Editing a nanobody against a DUF465 domain-containing protein

The target, a DUF465 domain-containing protein from Dysgonomonadaceae: MELKALVTDKFSSFYRYRDLHEKLFDCTSAEECADVAAALLDNYHENRMIYAELEYYKKHGSLLGKHPVFDHYRKMKALHNLTIKELVLKQGKLQHNIWRIESEIKRGDKPHLLEDRERRLQEKKAELAEVNRLLE

The starting nanobody, numbered sequentially along its chain: QVQLQESGGGLVQAGGSLRLSCAASGSIFIIYDTGWYRQAPGKQRELLASITDDGRTNYADSVKDRFTISRDNAKNTVYLQINSLKPEDTAVYYCNSVILNEDFRVREYWGQGTQVTVSS

Here is the predicted structure of the unmutated complex.
Amino acid sequence: MELKALVTDKFSSFYRYRDLHEKLFDCTSAEECADVAAALLDNYHENRMIYAELEYYKKHGSLLGKHPVFDHYRKMKALHNLTIKELVLKQGKLQHNIWRIESEIKRGDKPHLLEDRERRLQEKKAELAEVNRLLE
Amino acid sequence: QVQLQESGGGLVQAGGSLRLSCAASGSIFIIYDTGWYRQAPGKQRELLASITDDGRTNYADSVKDRFTISRDNAKNTVYLQINSLKPEDTAVYYCNSVILNEDFRVREYWGQGTQVTVSS
Repeated sequence: MELKALVTDKFSSFYRYRDLHEKLFDCTSAEECADVAAALLDNYHENRMIYAELEYYKKHGSLLGKHPVFDHYRKMKALHNLTIKELVLKQGKLQHNIWRIESEIKRGDKPHLLEDRERRLQEKKAELAEVNRLLE
Repeated sequence: QVQLQESGGGLVQAGGSLRLSCAASGSIFIIYDTGWYRQAPGKQRELLASITDDGRTNYADSVKDRFTISRDNAKNTVYLQINSLKPEDTAVYYCNSVILNEDFRVREYWGQGTQVTVSS
């Protein structure tokens, strides 16, 4: 089931690339062209995550499924289904979580947790960047 | 390498029928969309019919009561049955497929075309 969904998303990414590539030739302002270029980069990153899952499947006969790359893919795709109101709420929650993790790192009171805290921070920043893009 | 090969064209009298074939070969993981196009001299290439990997079809209005697209996944072949042929159907017929290769890259392929000539 997830394999079929990933394959479908791979083809959707191809068609989205063609549409965006044509729009890049048609854009008329620096702002419009920058928006198209940003969408192309997002499409490229989504495509790379799908590719990694397919390569794992080829090598092992199963999907990553539980691997952080696959969890990240599902989280990012799910953000595209949120309403504007839901995105604004998510934005606020992510900003607060980032502030909290940064404060924990700055205090330095639990150095054995630093690597885990830095990993979580980067994950939340990536999610916030996508939410901000969707709200613009 | 993935290749598309059309066949089944030729000379036919008006009112006749042909079945065109588009056979895909090579390192194919999944064939997604396949479309049949035609191009007459001096005219733009036009889409006639398309079929998805799950069998959903679409037809141009000009041909939807005369043409039927189908696929045989076991043979990696897509067919176009063209009935009640008219002299204006004379053209080179091309197939186009969007294919996920075994290297997991999606590419678009065109065949070289097959000539259909309808005499009055």

Binding was never measured here; every structure and outcome is a computed prediction.

1. Would Phe104Leu, in the nanobody's CDR3 loop, disrupt binding to the target? Result: No, it is predicted to enhance binding. Like phenylalanine, leucine packs against target Tyr51, Leu54, Glu55 and Lys58 and makes a backbone hydrogen bond with target Lys10. Nearby, nanobody Glu102 gains a backbone hydrogen bond with target Lys58, while nanobody Leu100 leaves target Val7. The smaller, still hydrophobic side chain may let the loop settle more snugly. This design becomes the incumbent, the running best on which further edits are made.

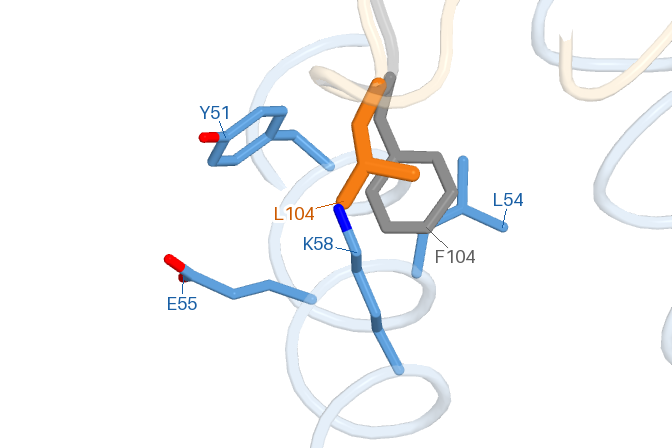
Phe104Leu beside target Tyr51, Leu54, Glu55 and Lys58, with the old side chain gray, the new one orange and target residues blue. In every panel, a dashed line is a polar contact in that particular model; the description keeps to bonds found in a majority of the models.

2. Does binding get worse or better with Ile30Tyr and Tyr32Ser in CDR1? Result: Better, the prediction says. Tyr30 keeps isoleucine's packing on target Val7 and Phe11 and also reaches target Lys4. Ser32 still touches target Phe11 but gives up tyrosine's packing on target Tyr15. The longer reach at 30 or the reduced bulk at 32 could be responsible. Both edits join the incumbent.

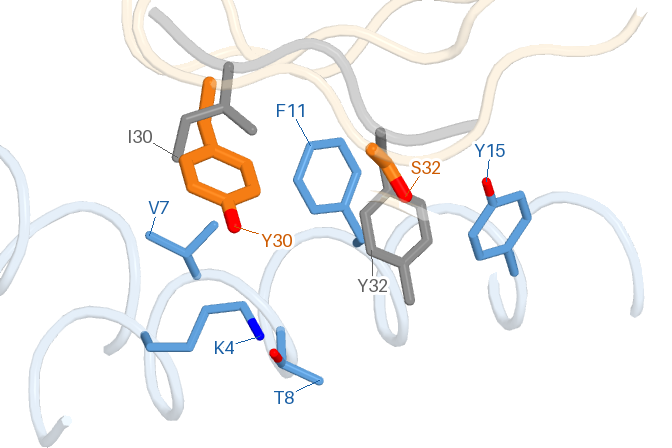
Ile30Tyr and Tyr32Ser with target Lys4, Val7, Thr8, Phe11 and Tyr15.

3. Can Phe29Leu in CDR1 and Glu108Tyr in CDR3 be ordered without worry about losing binding? Result: No, predicted binding drops. Phe29 rests on target Tyr57 and Lys58, whereas leucine finds no lasting contact. Tyr108 packs on target Phe14 and hydrogen-bonds to target Arg18, but cannot replace glutamate's salt bridge with that arginine. Nanobody Glu102 also loses its salt bridge with target Lys58. The new contacts apparently do not repay these losses, and the incumbent stands.

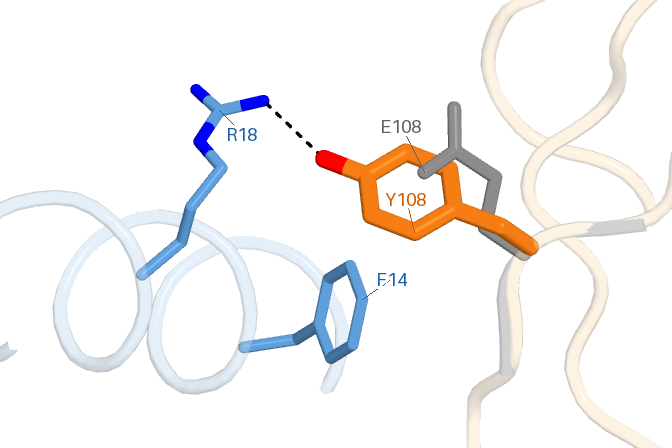
Glu108Tyr with target Phe14 and Arg18.

4. Would Leu104Val disrupt binding? Result: Yes, predicted binding is severely disrupted. Valine still touches target Tyr51, Leu54 and Glu55, but loses the packing on Lys58 and the backbone hydrogen bond with Lys10. The salt bridges from nanobody Asp53 to target Lys4 and from nanobody Glu102 to target Lys58 also break. Being hydrophobic is not enough: valine is shorter and branches next to the backbone, which probably spoils the fit. Leucine stays.

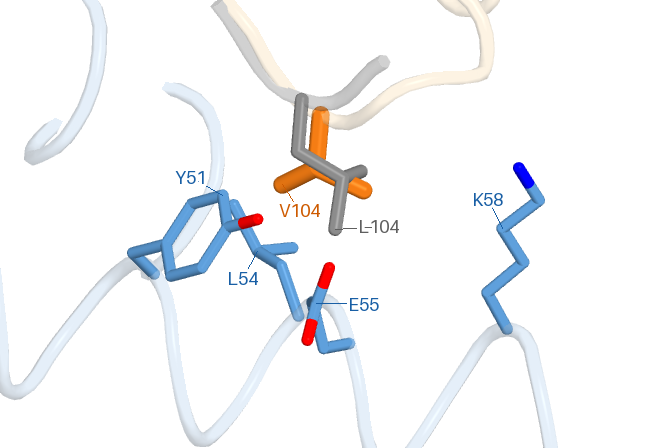
Leu104Val with target Tyr51, Leu54, Glu55 and Lys58.

5. Is binding worse or better with Glu102Asp and Val106Leu, both in CDR3? Result: Much worse, by the prediction. Asp102 keeps the backbone hydrogen bond with target Lys58 but loses the salt bridge, plausibly because it is shorter. Leu106 meets target Lys10, Phe11 and Phe14 just as valine does, yet nanobody Leu104 loses its backbone hydrogen bond with target Lys10. Extra bulk may nudge the loop, though the edits' effects cannot be separated. Neither is kept.

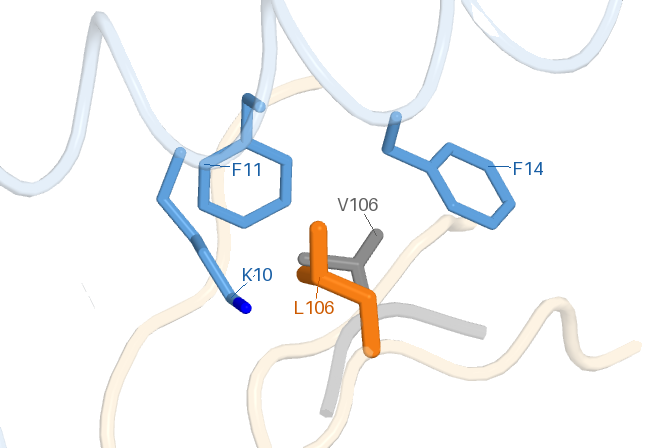
Val106Leu with target Lys10, Phe11 and Phe14.

6. Is it safe to order Asp33Tyr in CDR1 with Leu100Phe in CDR3? Result: No, binding is expected to fall steeply. In the incumbent, Asp33 only grazes target Tyr15, and Leu100 lies against target Lys10 and Phe11. The variant cannot be placed reliably on the target, so its contacts are unknown. Either new ring might crowd the interface. The incumbent remains.

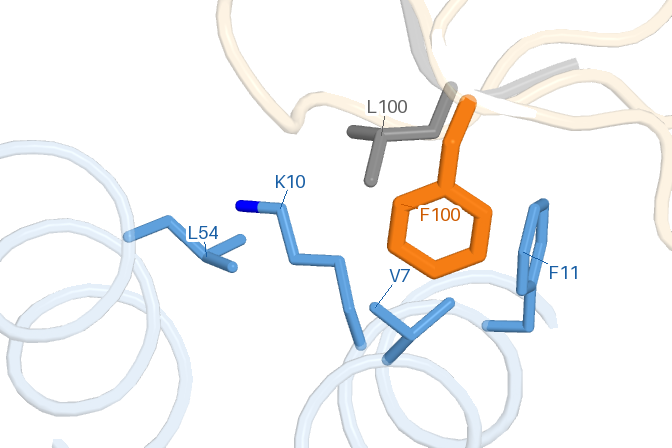
Leu100Phe laid onto the incumbent's pose, with target Val7, Lys10, Phe11 and Leu54.

7. Would Ile99Phe in CDR3 disrupt binding? Result: Yes, the predicted loss is large. Both side chains merely brush target Phe11, but the neighboring nanobody residue, Val98, loses its packing on target Phe14 and Tyr15. This suggests that a residue with little contact of its own can still help position the loop. Isoleucine is retained.

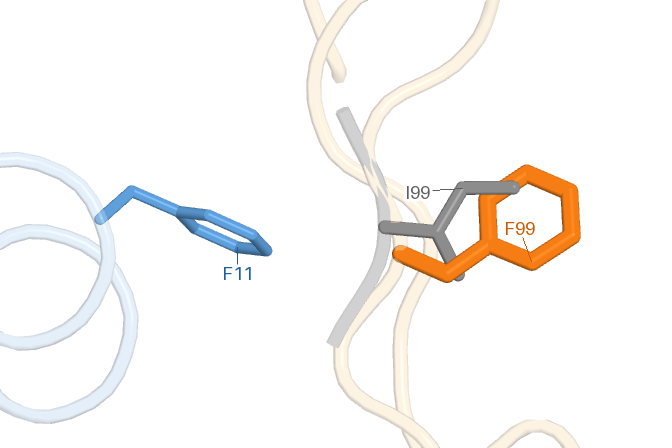
Ile99Phe with target Phe11.

8. Does binding get worse or better with Ser32Asn in CDR1 and Asp53Ser in CDR2? Result: Most likely neither, as the prediction is about unchanged. Asn32 keeps serine's contact with target Phe11 and adds a hydrogen bond to target Tyr15. Ser53 gives up aspartate's salt bridge with target Lys4 and makes no steady contact, while nanobody Leu100 regains target Val7. Gains and losses may cancel, or each may matter little. The incumbent holds.

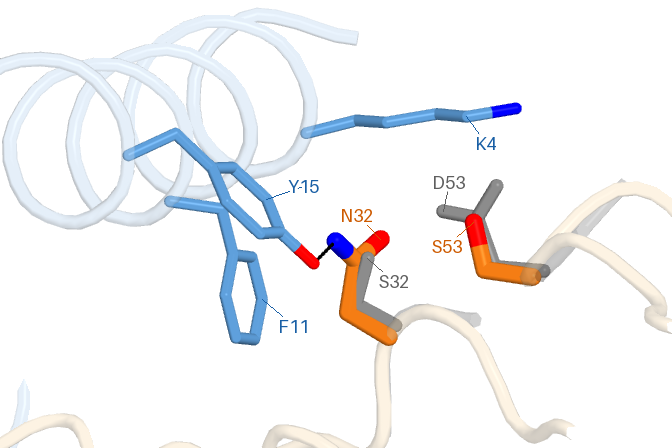
Ser32Asn and Asp53Ser with target Lys4, Phe11 and Tyr15.

9. Can Asp53Val and Val98Asp be ordered without risking binding? Result: No, modelled binding weakens. Val53 has no stable contact to replace the salt bridge with target Lys4. Val98 sits against target Phe11, Phe14 and Tyr15; aspartate there adds a hydrogen bond to Tyr15 but loses Phe14. Since design 8 tolerates losing the same salt bridge, a charge among aromatic rings is the likelier cost, though this is not tested alone. Both edits are dropped.

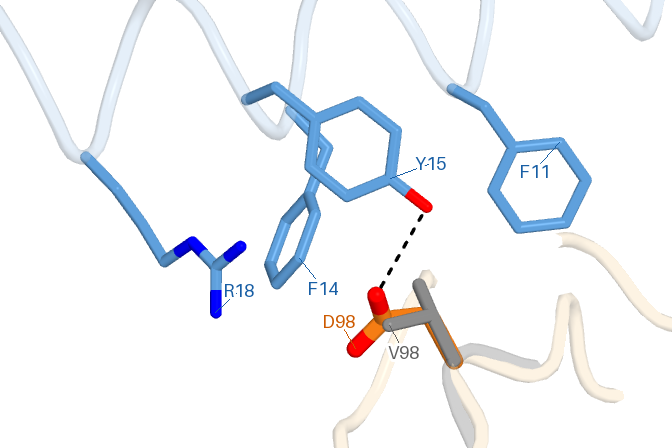
Val98Asp with target Phe11, Phe14, Tyr15 and Arg18.

10. Would Leu100Trp and Asp103Met in CDR3 disrupt binding? Result: Yes, drastically, according to the prediction. Leu100 packs on target Lys10 and Phe11, and Asp103 hardly reaches target Tyr51, but the variant yields no trustworthy arrangement to compare. Together with design 6, this hints that position 100 lacks room for a ring, although each design carries a second edit. The incumbent is unchanged.

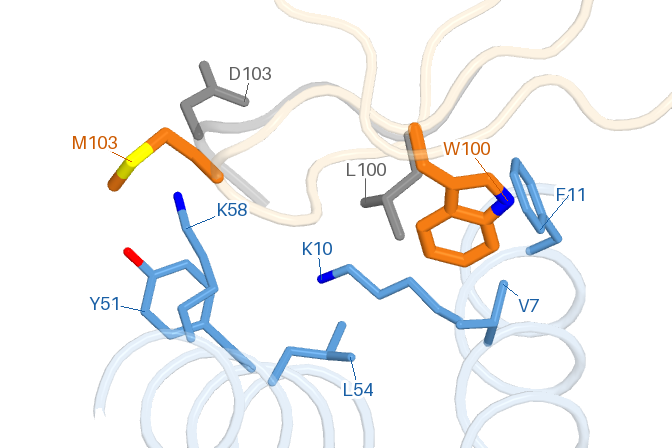
Leu100Trp and Asp103Met laid onto the incumbent's pose, with target Val7, Lys10, Phe11, Tyr51, Leu54 and Lys58.

11. Does Leu104Thr make binding worse or better? Result: Far worse, as computed. Threonine keeps the backbone hydrogen bond with target Lys10 and the packing on Tyr51 and Leu54, but trades packing on Glu55 and Lys58 for a hydrogen bond to Glu55. Nanobody Glu102 loses its salt bridge with target Lys58, although nanobody Leu100 regains target Val7. Threonine shares valine's short, branched shape, and a hydroxyl seems unable to compensate for the missing reach. Leucine stays.

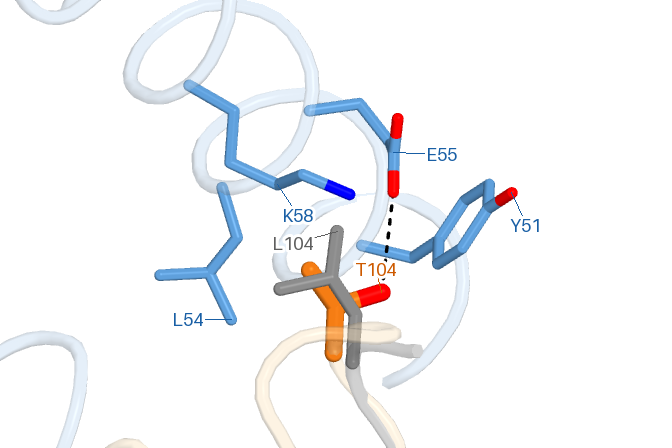
Leu104Thr with target Tyr51, Leu54, Glu55 and Lys58.

12. Can Ile99Ala and Val106Ile be ordered without fear of losing binding? Result: No, binding is expected to decline. Ala99 skims target Phe11 as isoleucine does, and Ile106 keeps valine's contacts with target Lys10, Phe11 and Phe14. However, nanobody Leu104 loses its backbone hydrogen bond with target Lys10, as in design 5, which also enlarges residue 106. Bulk there may displace the loop, but trimming residue 99 could contribute too. Neither edit is adopted.

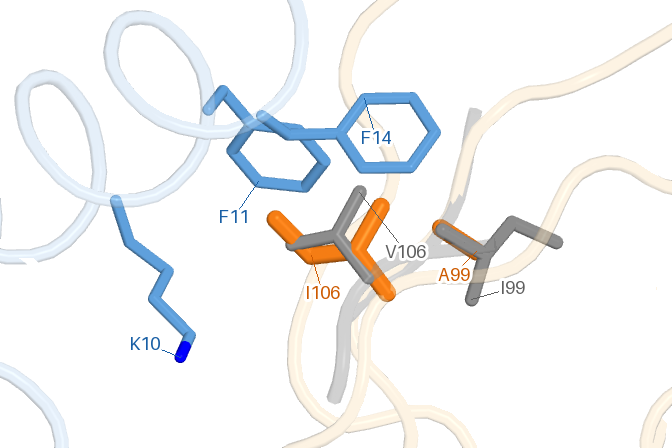
Val106Ile and Ile99Ala with target Lys10, Phe11 and Phe14.

13. Would Tyr30Glu and Asp53Thr disrupt binding? Result: No, they enhance predicted binding. Glu30 still packs on target Val7 and Phe11, presumably through its carbon chain, but loses tyrosine's contact with target Lys4. Thr53 abandons the salt bridge with that lysine and gains no regular partner. Nanobody Leu100 recovers target Val7, but it also does so in designs 8 and 11, so the contacts do not really explain the gain. Both edits enter the incumbent.

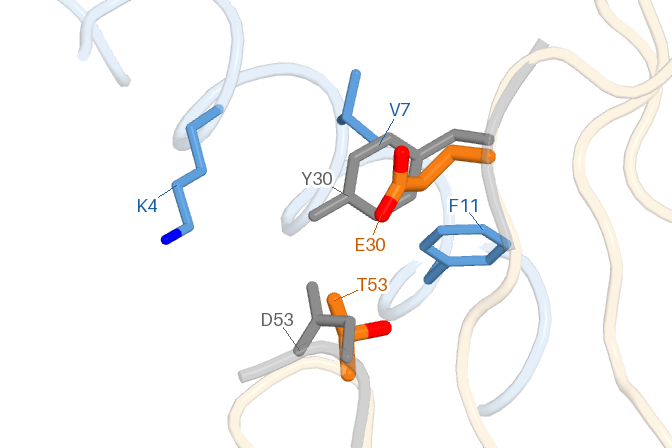
Tyr30Glu and Asp53Thr with target Lys4, Val7 and Phe11.

14. Is binding worse or better with Val98Leu and Leu104Phe? Result: Worse, the prediction indicates. Leu98 still packs on target Phe11, Phe14 and Tyr15, and Phe104 keeps all of leucine's partners. Elsewhere, nanobody Ser32 loses a hydrogen bond it makes to target Tyr15 in the incumbent, and nanobody Glu102 loses both its backbone hydrogen bond and its salt bridge with target Lys58. Larger side chains may shift their neighbors. Design 1 makes Phe104 a suspect, without clearing Leu98. The incumbent stands.

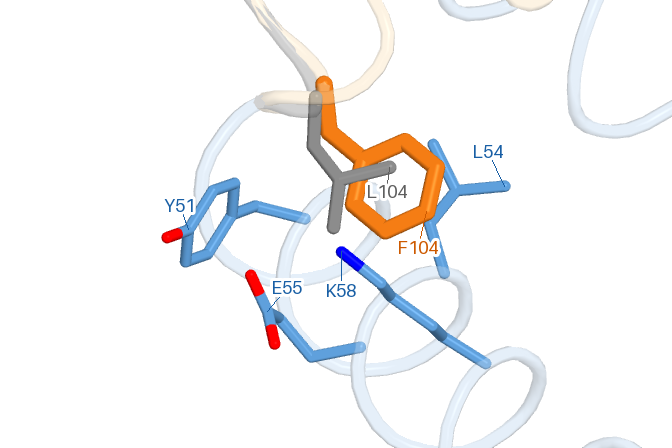
Leu104Phe with target Tyr51, Leu54, Glu55 and Lys58.

15. Can Ile31Tyr in CDR1 and Leu104Asp be ordered without losing binding? Result: No, predicted binding falls sharply. Ile31 makes only glancing contact with target Phe11, while Leu104 nestles among target Tyr51, Leu54, Glu55 and Lys58. No dependable placement emerges for the variant. Aspartate would bring a short, negative side chain to a largely nonpolar patch beside target Glu55, a plausible cause, though Tyr31 may share the blame. Neither edit is kept.

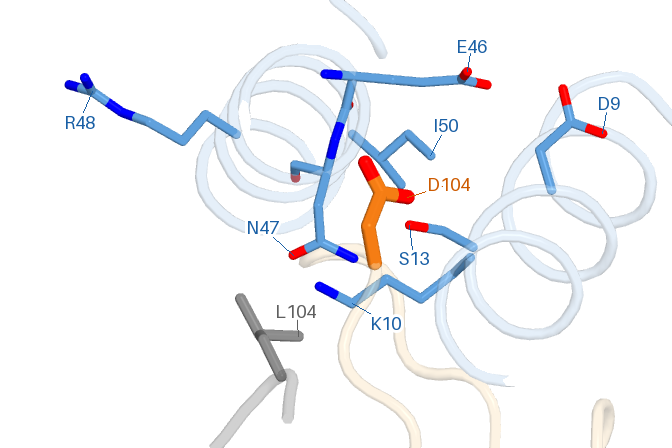
Leu104Asp laid onto the incumbent's pose, with target residues including Asp9, Lys10, Ser13 and Ile50.

Design 13 is the best overall, differing from the start by Ile30Glu, Tyr32Ser, Asp53Thr and Phe104Leu. Its predicted binding is far better than the starting nanobody's, and its modelled interface is moderately confident.

Its sequence: QVQLQESGGGLVQAGGSLRLSCAASGSIFEISDTGWYRQAPGKQRELLASITTDGRTNYADSVKDRFTISRDNAKNTVYLQINSLKPEDTAVYYCNSVILNEDLRVREYWGQGTQVTVSS

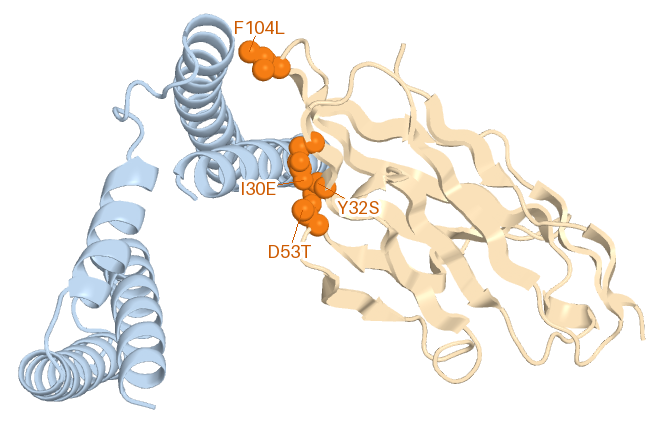
The final complex, with the target pale blue, the nanobody pale orange and the side chains that differ from the start as orange spheres.

The predictions favor a binder that covers this target's helices with medium-sized aliphatic side chains from CDR3. Position 104 gives the clearest lesson: leucine suits target Tyr51, Leu54, Glu55 and Lys58 better than phenylalanine, and far better than valine or threonine. Nanobody Val98, Leu100 and Val106 cover target Phe11 and its neighbors Val7, Lys10, Phe14 and Tyr15, with nanobody Ile99 probably supporting the loop.

Around that core, the favored design pairs nanobody Glu102 with target Lys58 and nanobody Glu108 with target Arg18. In CDR1, Glu30 lies on target Val7 and Phe11, while the small, polar Ser32 and Asp33 hydrogen-bond to target Tyr15. A salt bridge to target Lys4 appears dispensable.

The predictions argue against phenylalanine at nanobody position 99 and short, branched side chains at 104. More tentatively, since the evidence comes from paired edits, they discourage rings at 100, extra bulk at 98 or 106, negative charge at 98 or 104, and replacing the glutamates at 102 and 108.